# Editing a nanobody against YflT

The target is the heat induced stress protein YflT from Salinicoccus.

Target sequence: MERSTHKSNLDRIIELAKDMKGNEKSNALVEMVNDADLHQYDLMREHGLAEFECSAAGGSWHFLSKAHLTDRGQLFIDIFSDEANHAGVKKLAKAQDERLNDLSLDDVMELGTAHLADKSET

Starting nanobody, numbered sequentially rather than by an antibody scheme: QVQLVESGGGLVQAGGSLRLSCVVSGSINGDQLMGWYRQAPGKQRELVAAINTRGRTYYVDSVKGRFTISKDNAKKTVYLQMNSLKPEDTADYFCNLVIWDGGLSEVWGQGTQVTVSS

Here is the predicted structure of the unmutated complex.
């Protein structure tokens, strides 16, 4: 299995997903994002976790509008906002001699769903 | 129709302060982002500061700690307090309003000149 060569910032993605979840129904129409955060939003969209519109605001800034989590993104935040689930996924990664922060978002989600499947069997 | 009128520009010596005001006229439905942009001769217009409906603020690095954006909802006014001004801050300053109302749209003011002498 080929590891991602473009490192995600998983902790930042979790923060951004929590912010997106908290603002979904009463979200400001427009937020400003810089290039670093836009990269994380782009990764979320690329991996089917989020949808949004983006427009240039000048320089390294962008307008972000209509941002929301997909069903897969909702599953992501349900896993990683729960400390027990987050710890369980870390244990699964460690059992494969991996650190969670080194994995692609797809691999993180696969471990997340595997964790939930094991939990439901018990 | 929504209109923006800037005021407060002028000539100031380096190290000085100015306060820009932007008065919003007309009715606005929905959430909004208000901001200040600046444009020096021969350069692209750049963001300076913005404030959203919830009061979250955004600043470019070159003005952090020196400029403060704020709003007075009762007066429908957005302010830019500019302290510790530098000659590099010399530009036309424009108020901007971004509105979501079924699509993203922008409204611009006429601009106010800020000149910082050394």
């Amino acid at each position: 299995m080929e590891r991602s060569t473009h490192k995600s910032n998983l902790d930042r993605i979790i923060e951004l997903a929590k912010d997106m979840k908290g603002n979904e129904k009463s979200n400001a129409l427009v937020e400003m994002v810089n290039d670093a955060d836009l990269h994380q939003y782009d990764l979320m969209r690329e991996h089917g976790l989020a949808e949004f519109e983006c427009s240039a605001a000048g320089g390294s800034w962008h307008f972000l509008s209509k941002a929301h989590l997909t069903d897969r993104g909702q599953l992501f935040i349900d896993i990683f906002s729960d400390e027990a689930n987050h710890a369980g996924v870390k244990k699964l990664a460690k059992a494969q001699d991996e650190r969670l922060n080194d994995l692609s978002l797809d691999d993180v989600m696969e471990l997340g769903t595997a964790h939930l499947a094991d939990k439901s069997e018990t | 129709q929504v209109q923006l009128v800037e005021s407060g520009g002028g000539l100031v010596q380096a190290g000085g302060s100015l306060r820009l005001s932007c008065v919003v006229s007309g009715s606005i439905n929905g959430d909004q982002l208000m901001g200040w942009y600046r444009q020096a001769p021969g350069k692209q217009r750049e963001l300076v500061a913005a404030i959203n409906t919830r009061g979250r603020t955004y600043y470019v690095d070159s003005v952090k700690g020196r400029f403060t954006i704020s709003k007075d909802n009762a007066k429908k006014t957005v302010y830019l307090q500019m302290n510790s001004l530098k000659p590099e801050d010399t530009a036309d300053y424009f108020c901007n309003l971004v509105i979501w109302d079924g699509g993203l749209s922008e409204v611009w003011g006429q601009g106010t000149q800020v000149t910082v002498s050394s």

Nothing here is measured, and all structures and outcomes are computed predictions.

## Trial 1: L33N and W100L

With L33N in CDR1 and W100L in CDR3, the nanobody ranks lower than the starting design, which stays as the baseline. Leu33 normally rests on a hydrophobic patch made of target Val30, Met32 and Phe63, while Trp100 lies against target Lys66. The variant cannot be placed reliably. Polar asparagine is probably a poor match for that patch, but either edit could be responsible.

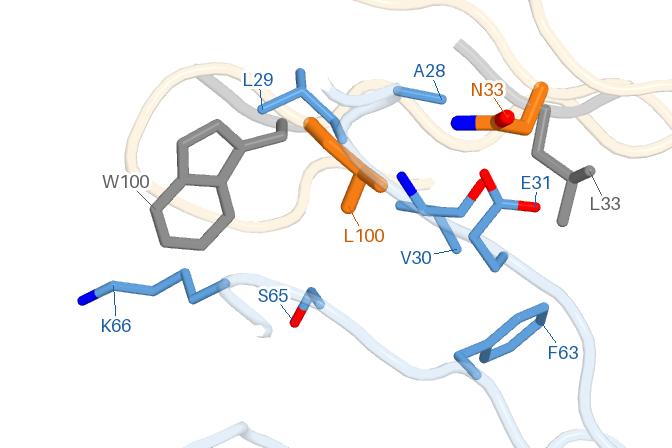
L33N and W100L laid onto the earlier pose, with old side chains gray, new ones orange, and target residues including Val30, Phe63 and Lys66 blue. Only one of the repeated predictions is pictured each time, with dashes for its possible hydrogen bonds; the text follows the consensus of the predictions, so the two can differ.

## Trial 2: L33F and N52G

Pairing L33F with N52G in CDR2 leaves predicted affinity about the same, so neither is kept. The pose shifts, and Phe33 meets target Leu29, Glu31, Trp61 and Phe63. Glycine gives up the hydrogen bond from Asn52 to target Glu31. Binder Leu47 and Ala50 gain contacts while binder Asp31 loses its own, so gains and losses may cancel.

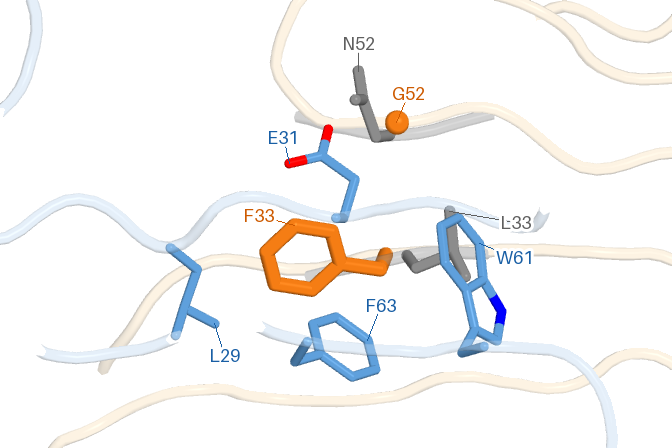
L33F and N52G beside target Leu29, Glu31, Trp61 and Phe63, with the old binder laid onto the new pose.

## Trial 3: Y58R

The CDR2 edit Y58R increases predicted affinity and joins the baseline. Tyr58 hydrogen bonds to target Glu31 and leans on target Met32 and Trp61. Arg58 stays against Met32 and hydrogen bonds to its backbone. Binder Arg56 also settles against target Asp19, and binder Glu106 against target Phe63. A long, positive hydrogen bond donor plausibly suits a strand with an available backbone and acidic residues nearby.

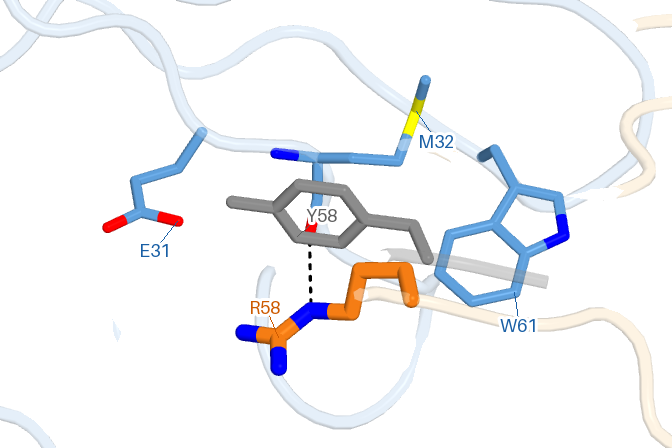
Y58R with target Glu31, Met32 and Trp61.

## Trial 4: L33A and N52F

Together, L33A and N52F make the modelled interaction much weaker, and no dependable pose emerges. Alanine is probably too short to cover the hydrophobic patch under Leu33. Phenylalanine cannot reproduce the hydrogen bond from Asn52 to target Glu31, and it may crowd target Leu29, which the asparagine already touches.

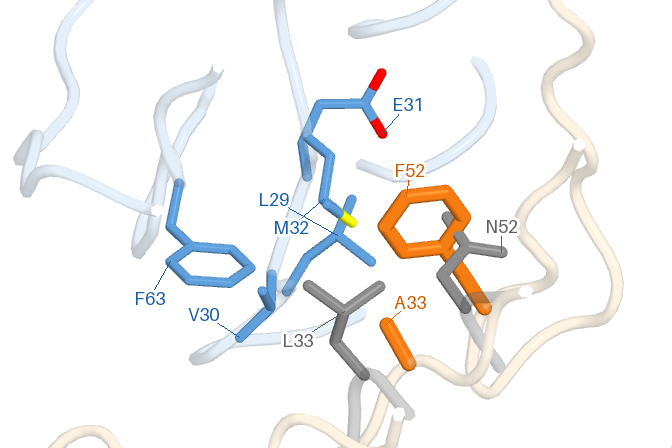
L33A and N52F near target Leu29, Val30, Glu31, Met32 and Phe63.

## Trial 5: L33E and R58D

The variant with L33E and R58D is predicted to bind far more weakly. Its placement is uncertain, so the old contacts are the only guide. Glu33 would bring a charge onto the nonpolar patch, where shedding water is costly. Aspartate cannot replace Arg58 as a donor to the backbone of target Met32, and nearby target Glu31 may repel it.

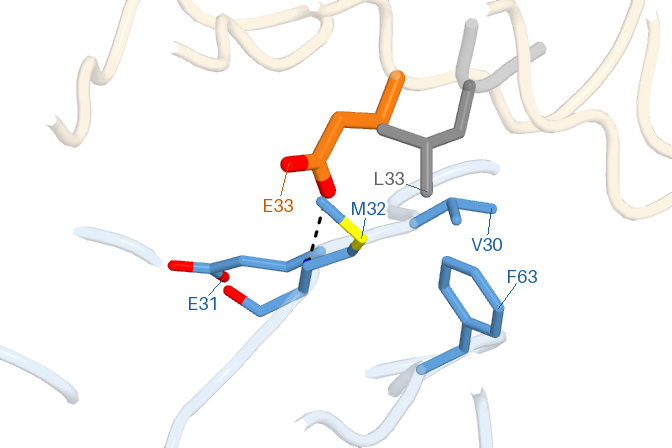
L33E among target Val30, Glu31, Met32 and Phe63.

## Trial 6: N52Y and L104Y

When N52Y is combined with L104Y in CDR3, predicted affinity decreases sharply. In the baseline, Asn52 fits against target Leu29 and Glu31, and Leu104 against target Val30 and Phe63. Tyrosine may be too bulky at one or both sites, although there is no trustworthy pose to confirm it.

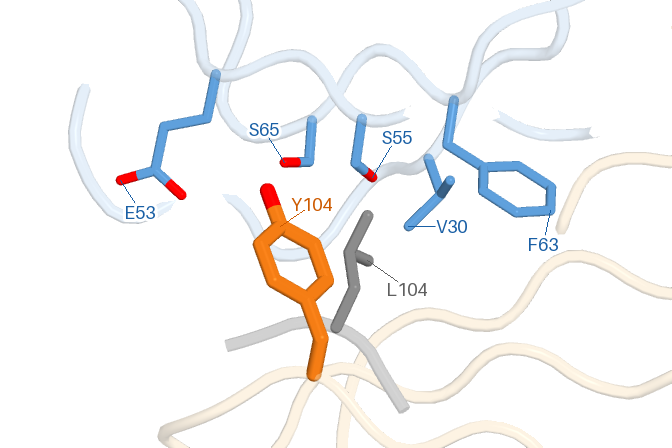
L104Y laid onto the earlier pose, near target Val30, Ser55 and Phe63.

## Trial 7: R58L and Y59R

The adjacent CDR2 edits R58L and Y59R rank far lower than the baseline and leave the binding mode unresolved. A leucine side chain cannot make the hydrogen bond that Arg58 offers the backbone of target Met32. Tyr59 only grazes target Trp61, so the contacts say little about replacing it.

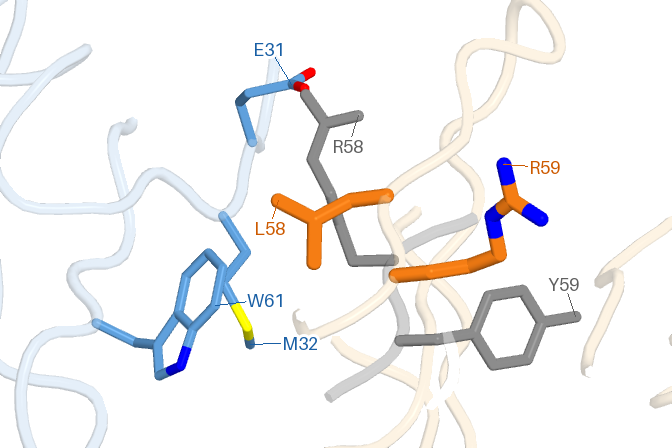
R58L and Y59R with target Glu31, Met32 and Trp61.

## Trial 8: D31N and R54K

With D31N in CDR1 and R54K in CDR2, predicted affinity is much lower. Asp31 has only a marginal contact with target Ala28, while Arg54 hydrogen bonds to target Asn23 and lies against target Leu29. Both edits are chemically modest, one removing a charge and the other shortening a basic side chain. No clear pose results, and the old contacts do not explain so large a drop.

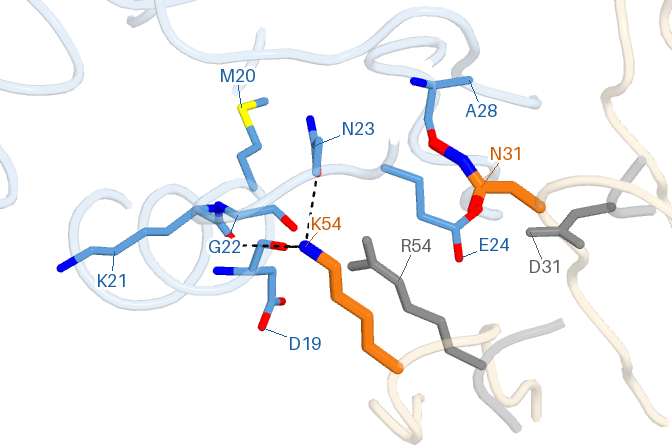
D31N and R54K near target residues including Asp19, Asn23 and Ala28.

## Trial 9: D31R

On its own, D31R makes the modelled interaction far weaker, with no reliable placement. Since Asp31 hardly reaches target Ala28, lost contacts are an unlikely explanation. The reversed charge or extra length may be unfavorable here, or aspartate may help shape CDR1.

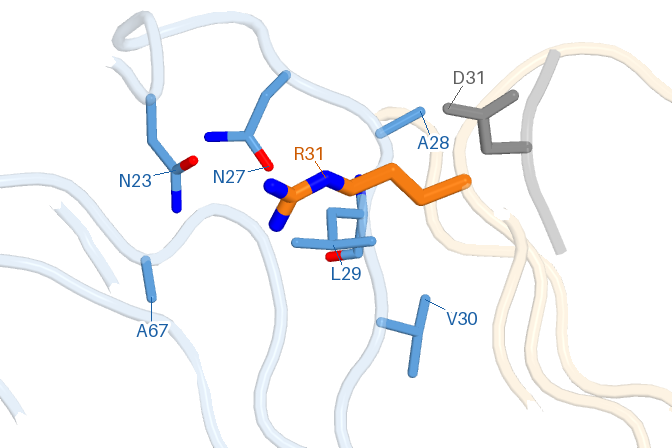
D31R laid onto the earlier pose, beside target Asn27, Ala28 and Leu29.

## Trial 10: R58Y and V98A

Carrying R58Y and the CDR3 edit V98A, the nanobody is predicted to bind more tightly and becomes the baseline. The restored Tyr58 hydrogen bonds to target Glu31 and lies across that residue, Met32 and Trp61. Ala98 still touches target Phe63, as valine does. Binder Arg54 adds packing with target Asn23, while binder Arg56 loses its packing with target Asp19.

Because R58Y undoes trial 3, this design differs from the start only by V98A, which therefore accounts for the gain over the start. A smaller side chain may let the binder sit more comfortably around target Phe63.

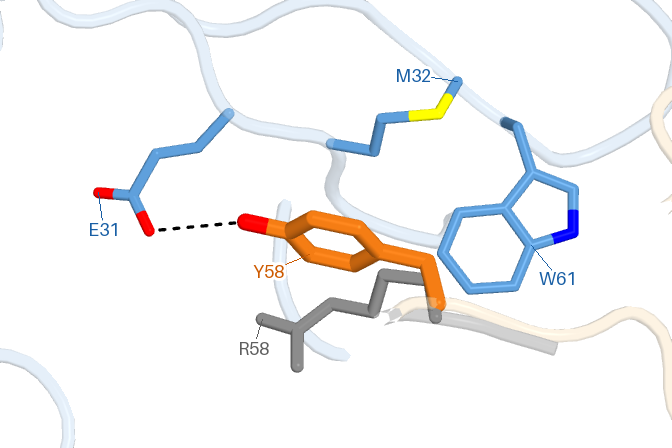
R58Y with target Glu31, Met32 and Trp61.

## Trial 11: D31R and L33I

D31R plus L33I ranks far lower, and the complex has no well-defined arrangement. In this baseline, Asp31 touches target Ala28 and Leu29, and Leu33 lies along target Val30, Glu31 and Met32. Isoleucine is also hydrophobic, but it branches closer to the backbone and may fit this strand less well. This trial alone cannot separate the edits.

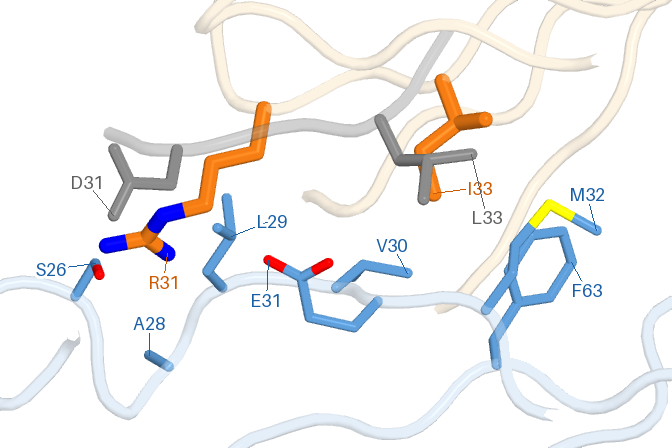
D31R and L33I near target Ala28, Leu29, Val30, Glu31 and Met32.

## Trial 12: G30R and L104Y

Adding G30R in CDR1 along with L104Y greatly decreases predicted affinity. Binder position 30 has no consistent target contact before or after. Tyr104 keeps the leucine's contact with target Phe63 but trades target Val30 for Ser55, and framework Tyr37 gains a hydrogen bond to the backbone of target Ala57. The cost may lie in poorer hydrophobic packing or in the loss of glycine's backbone freedom.

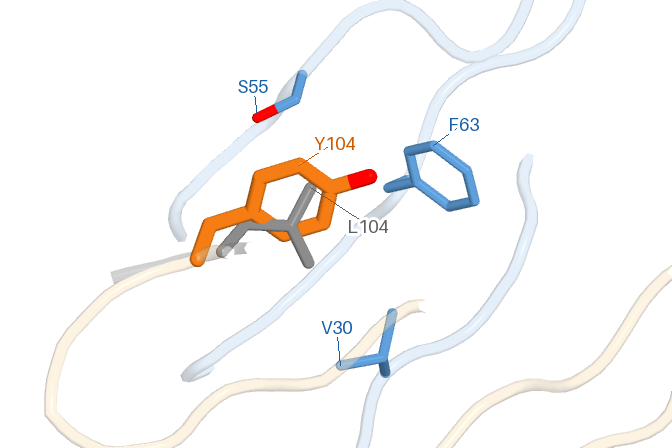
L104Y with target Val30, Ser55 and Phe63.

## Trial 13: G30S and L33E

After G30S and L33E, the modelled interaction gets much weaker and the pose is uncertain. Gly30 has no steady contact to lose, whereas Leu33 covers target Val30 and Met32. As in trial 5, a carboxylate on that nonpolar surface, next to target Glu31, is a plausible but unisolated cause.

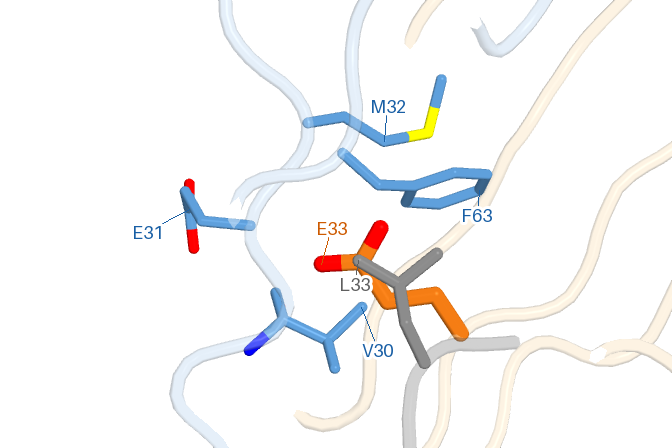
L33E beside target Val30, Glu31, Met32 and Phe63.

## Trial 14: D31R

Tried alone on the baseline containing Ala98, D31R ranks lower. Arg31 keeps the contact with target Ala28 but loses target Leu29, and a new hydrogen bond from binder Tyr37 to the backbone of target Ala57 does not compensate. The drop is smaller than in trial 11, suggesting that L33I adds its own cost there.

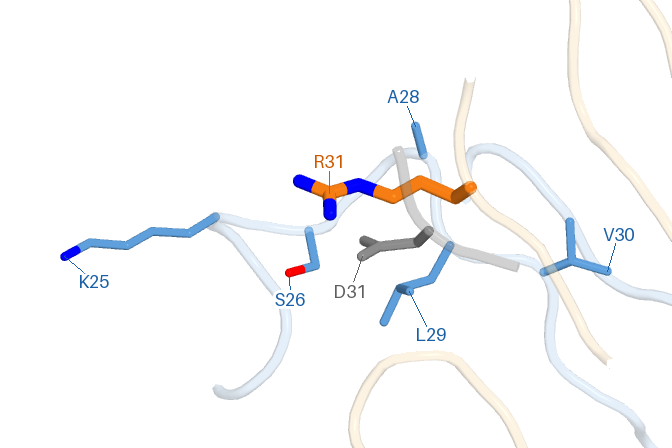
D31R near target Ser26, Ala28 and Leu29.

## Trial 15: R54K and W100M

With R54K and W100M, predicted affinity is higher, and both enter the baseline. Trp100 touches target Ala28, Glu53, Ser65 and Lys66, whereas Met100 reaches across target Val30, Glu53, Cys54, Ser55, Phe63 and Ser65. Flexible methionine may follow these strands better than a rigid ring. Lys54 keeps the hydrogen bond to target Asn23 but loses the one to the backbone of target Gly22.

Elsewhere, binder Asp31 gains a salt bridge with target Lys66, binder Gln32 pairs backbone to backbone with target Ala28, and binder Tyr37 bonds to the backbone of target Ala57. Some packing by binder Asp31, Tyr58 and Leu104 is lost. W100M has the more obvious structural rationale, but neither edit is tested alone.

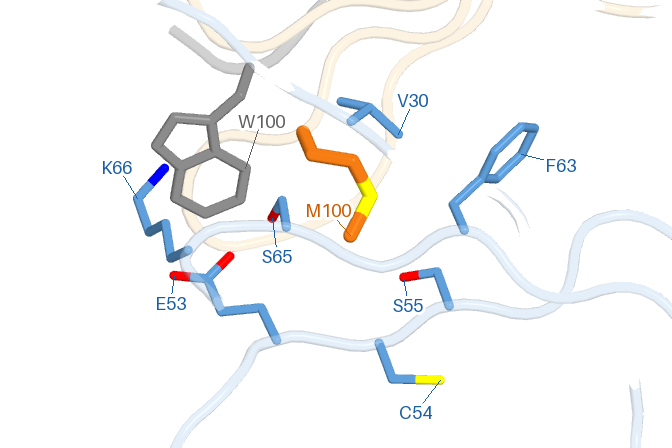
W100M among target Val30, Glu53, Cys54, Ser55, Phe63, Ser65 and Lys66.

## Trial 16: D31S and L33N

The combination of D31S and L33N is predicted to bind much more weakly, and it yields no convincing pose. Serine lacks the charge for the salt bridge to target Lys66. Asparagine puts a polar amide where leucine covers target Val30 and Met32. Both changes could contribute.

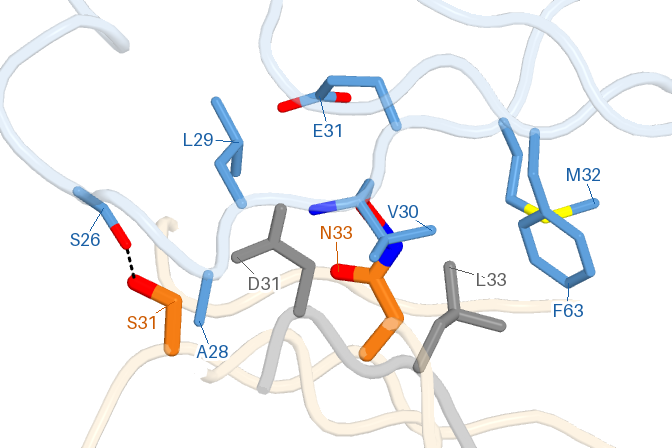
D31S and L33N near target Ala28, Val30, Glu31 and Met32.

## Trial 17: G30L and D31Y

Under G30L and D31Y, predicted affinity decreases. Neither new residue makes a steady target contact, so the salt bridge to target Lys66 disappears. Binder Gln32, Asn52 and Thr53 also lose hydrogen bonds to the target backbone, although binder Tyr58, Met100 and Gly102 gain contacts. The added bulk may push CDR1 away from the target loop around Ala28.

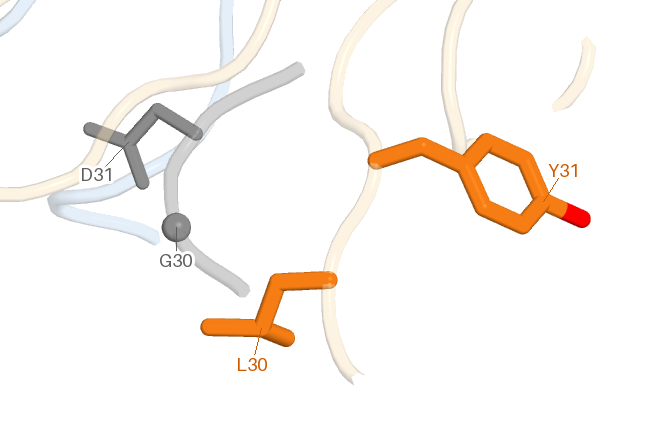
G30L and D31Y with the old binder laid onto the new pose and no target residue close enough to draw.

## Trial 18: D31S and G102A

D31S with the CDR3 edit G102A ranks lower, leaving the baseline unchanged. Ser31 touches target Ala28 and hydrogen bonds to its backbone, but the salt bridge is gone. Ala102 loses the backbone hydrogen bond that glycine makes to target Glu53 and only brushes target Lys66. Binder Gln32, Asn52 and Thr53 lose hydrogen bonds too, which extra packing by binder Leu104 and Glu106 apparently fails to offset.

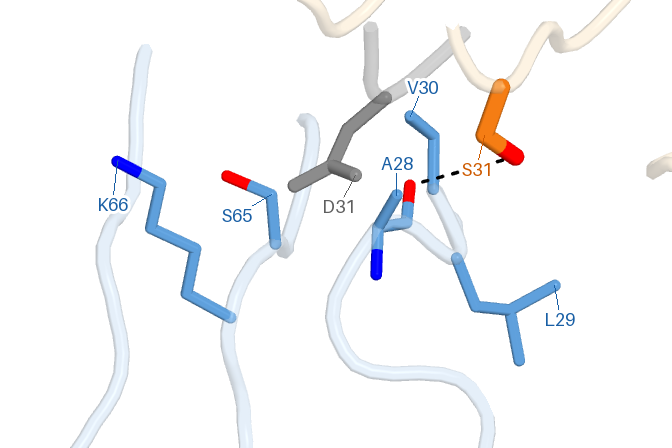
D31S with target Ala28, Leu29, Val30, Ser65 and Lys66.

## The final design and what the target favors

The best design is the one from trial 15, carrying R54K, V98A and W100M. It ranks far higher than the start, and its interface is predicted with moderate confidence.

Final sequence: QVQLVESGGGLVQAGGSLRLSCVVSGSINGDQLMGWYRQAPGKQRELVAAINTKGRTYYVDSVKGRFTISKDNAKKTVYLQMNSLKPEDTADYFCNLAIMDGGLSEVWGQGTQVTVSS

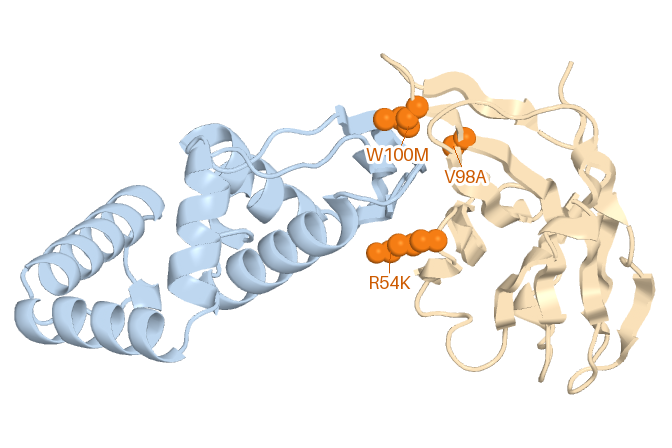
The whole final complex, with the target pale blue, the binder pale orange and side chains that differ from the start as orange spheres.

The predictions favor well-fitted nonpolar side chains over target Val30, Met32 and Phe63. The binder supplies Leu33, a small Ala98, a flexible Met100 and Leu104, with framework Leu47 against target Met32 and Trp61. Of the retained edits, only V98A has an isolated benefit.

Around that patch, they favor polar partners. Binder Asn52 and Tyr58 hydrogen bond to target Glu31, binder Arg56 forms salt bridges with target Asp19 and Glu31, and binder Lys54 reaches target Asn23. Arginine also serves at binder position 58, where it outranks tyrosine in the starting background. Binder Asp31 pairs with target Lys66, and hydrogen bonds involving backbone atoms secure binder Gln32, Tyr37, Thr53 and Gly102.

The clearest thing to avoid in the binder is arginine at position 31, which lowers predicted affinity by itself in both backgrounds tested. With the caution that they come from paired edits, the predictions also disfavor polar, charged, very small or beta-branched residues at 33, aromatic rings at 52, aspartate or leucine at 58, tyrosine at 104, and replacing the glycines at 30 and 102.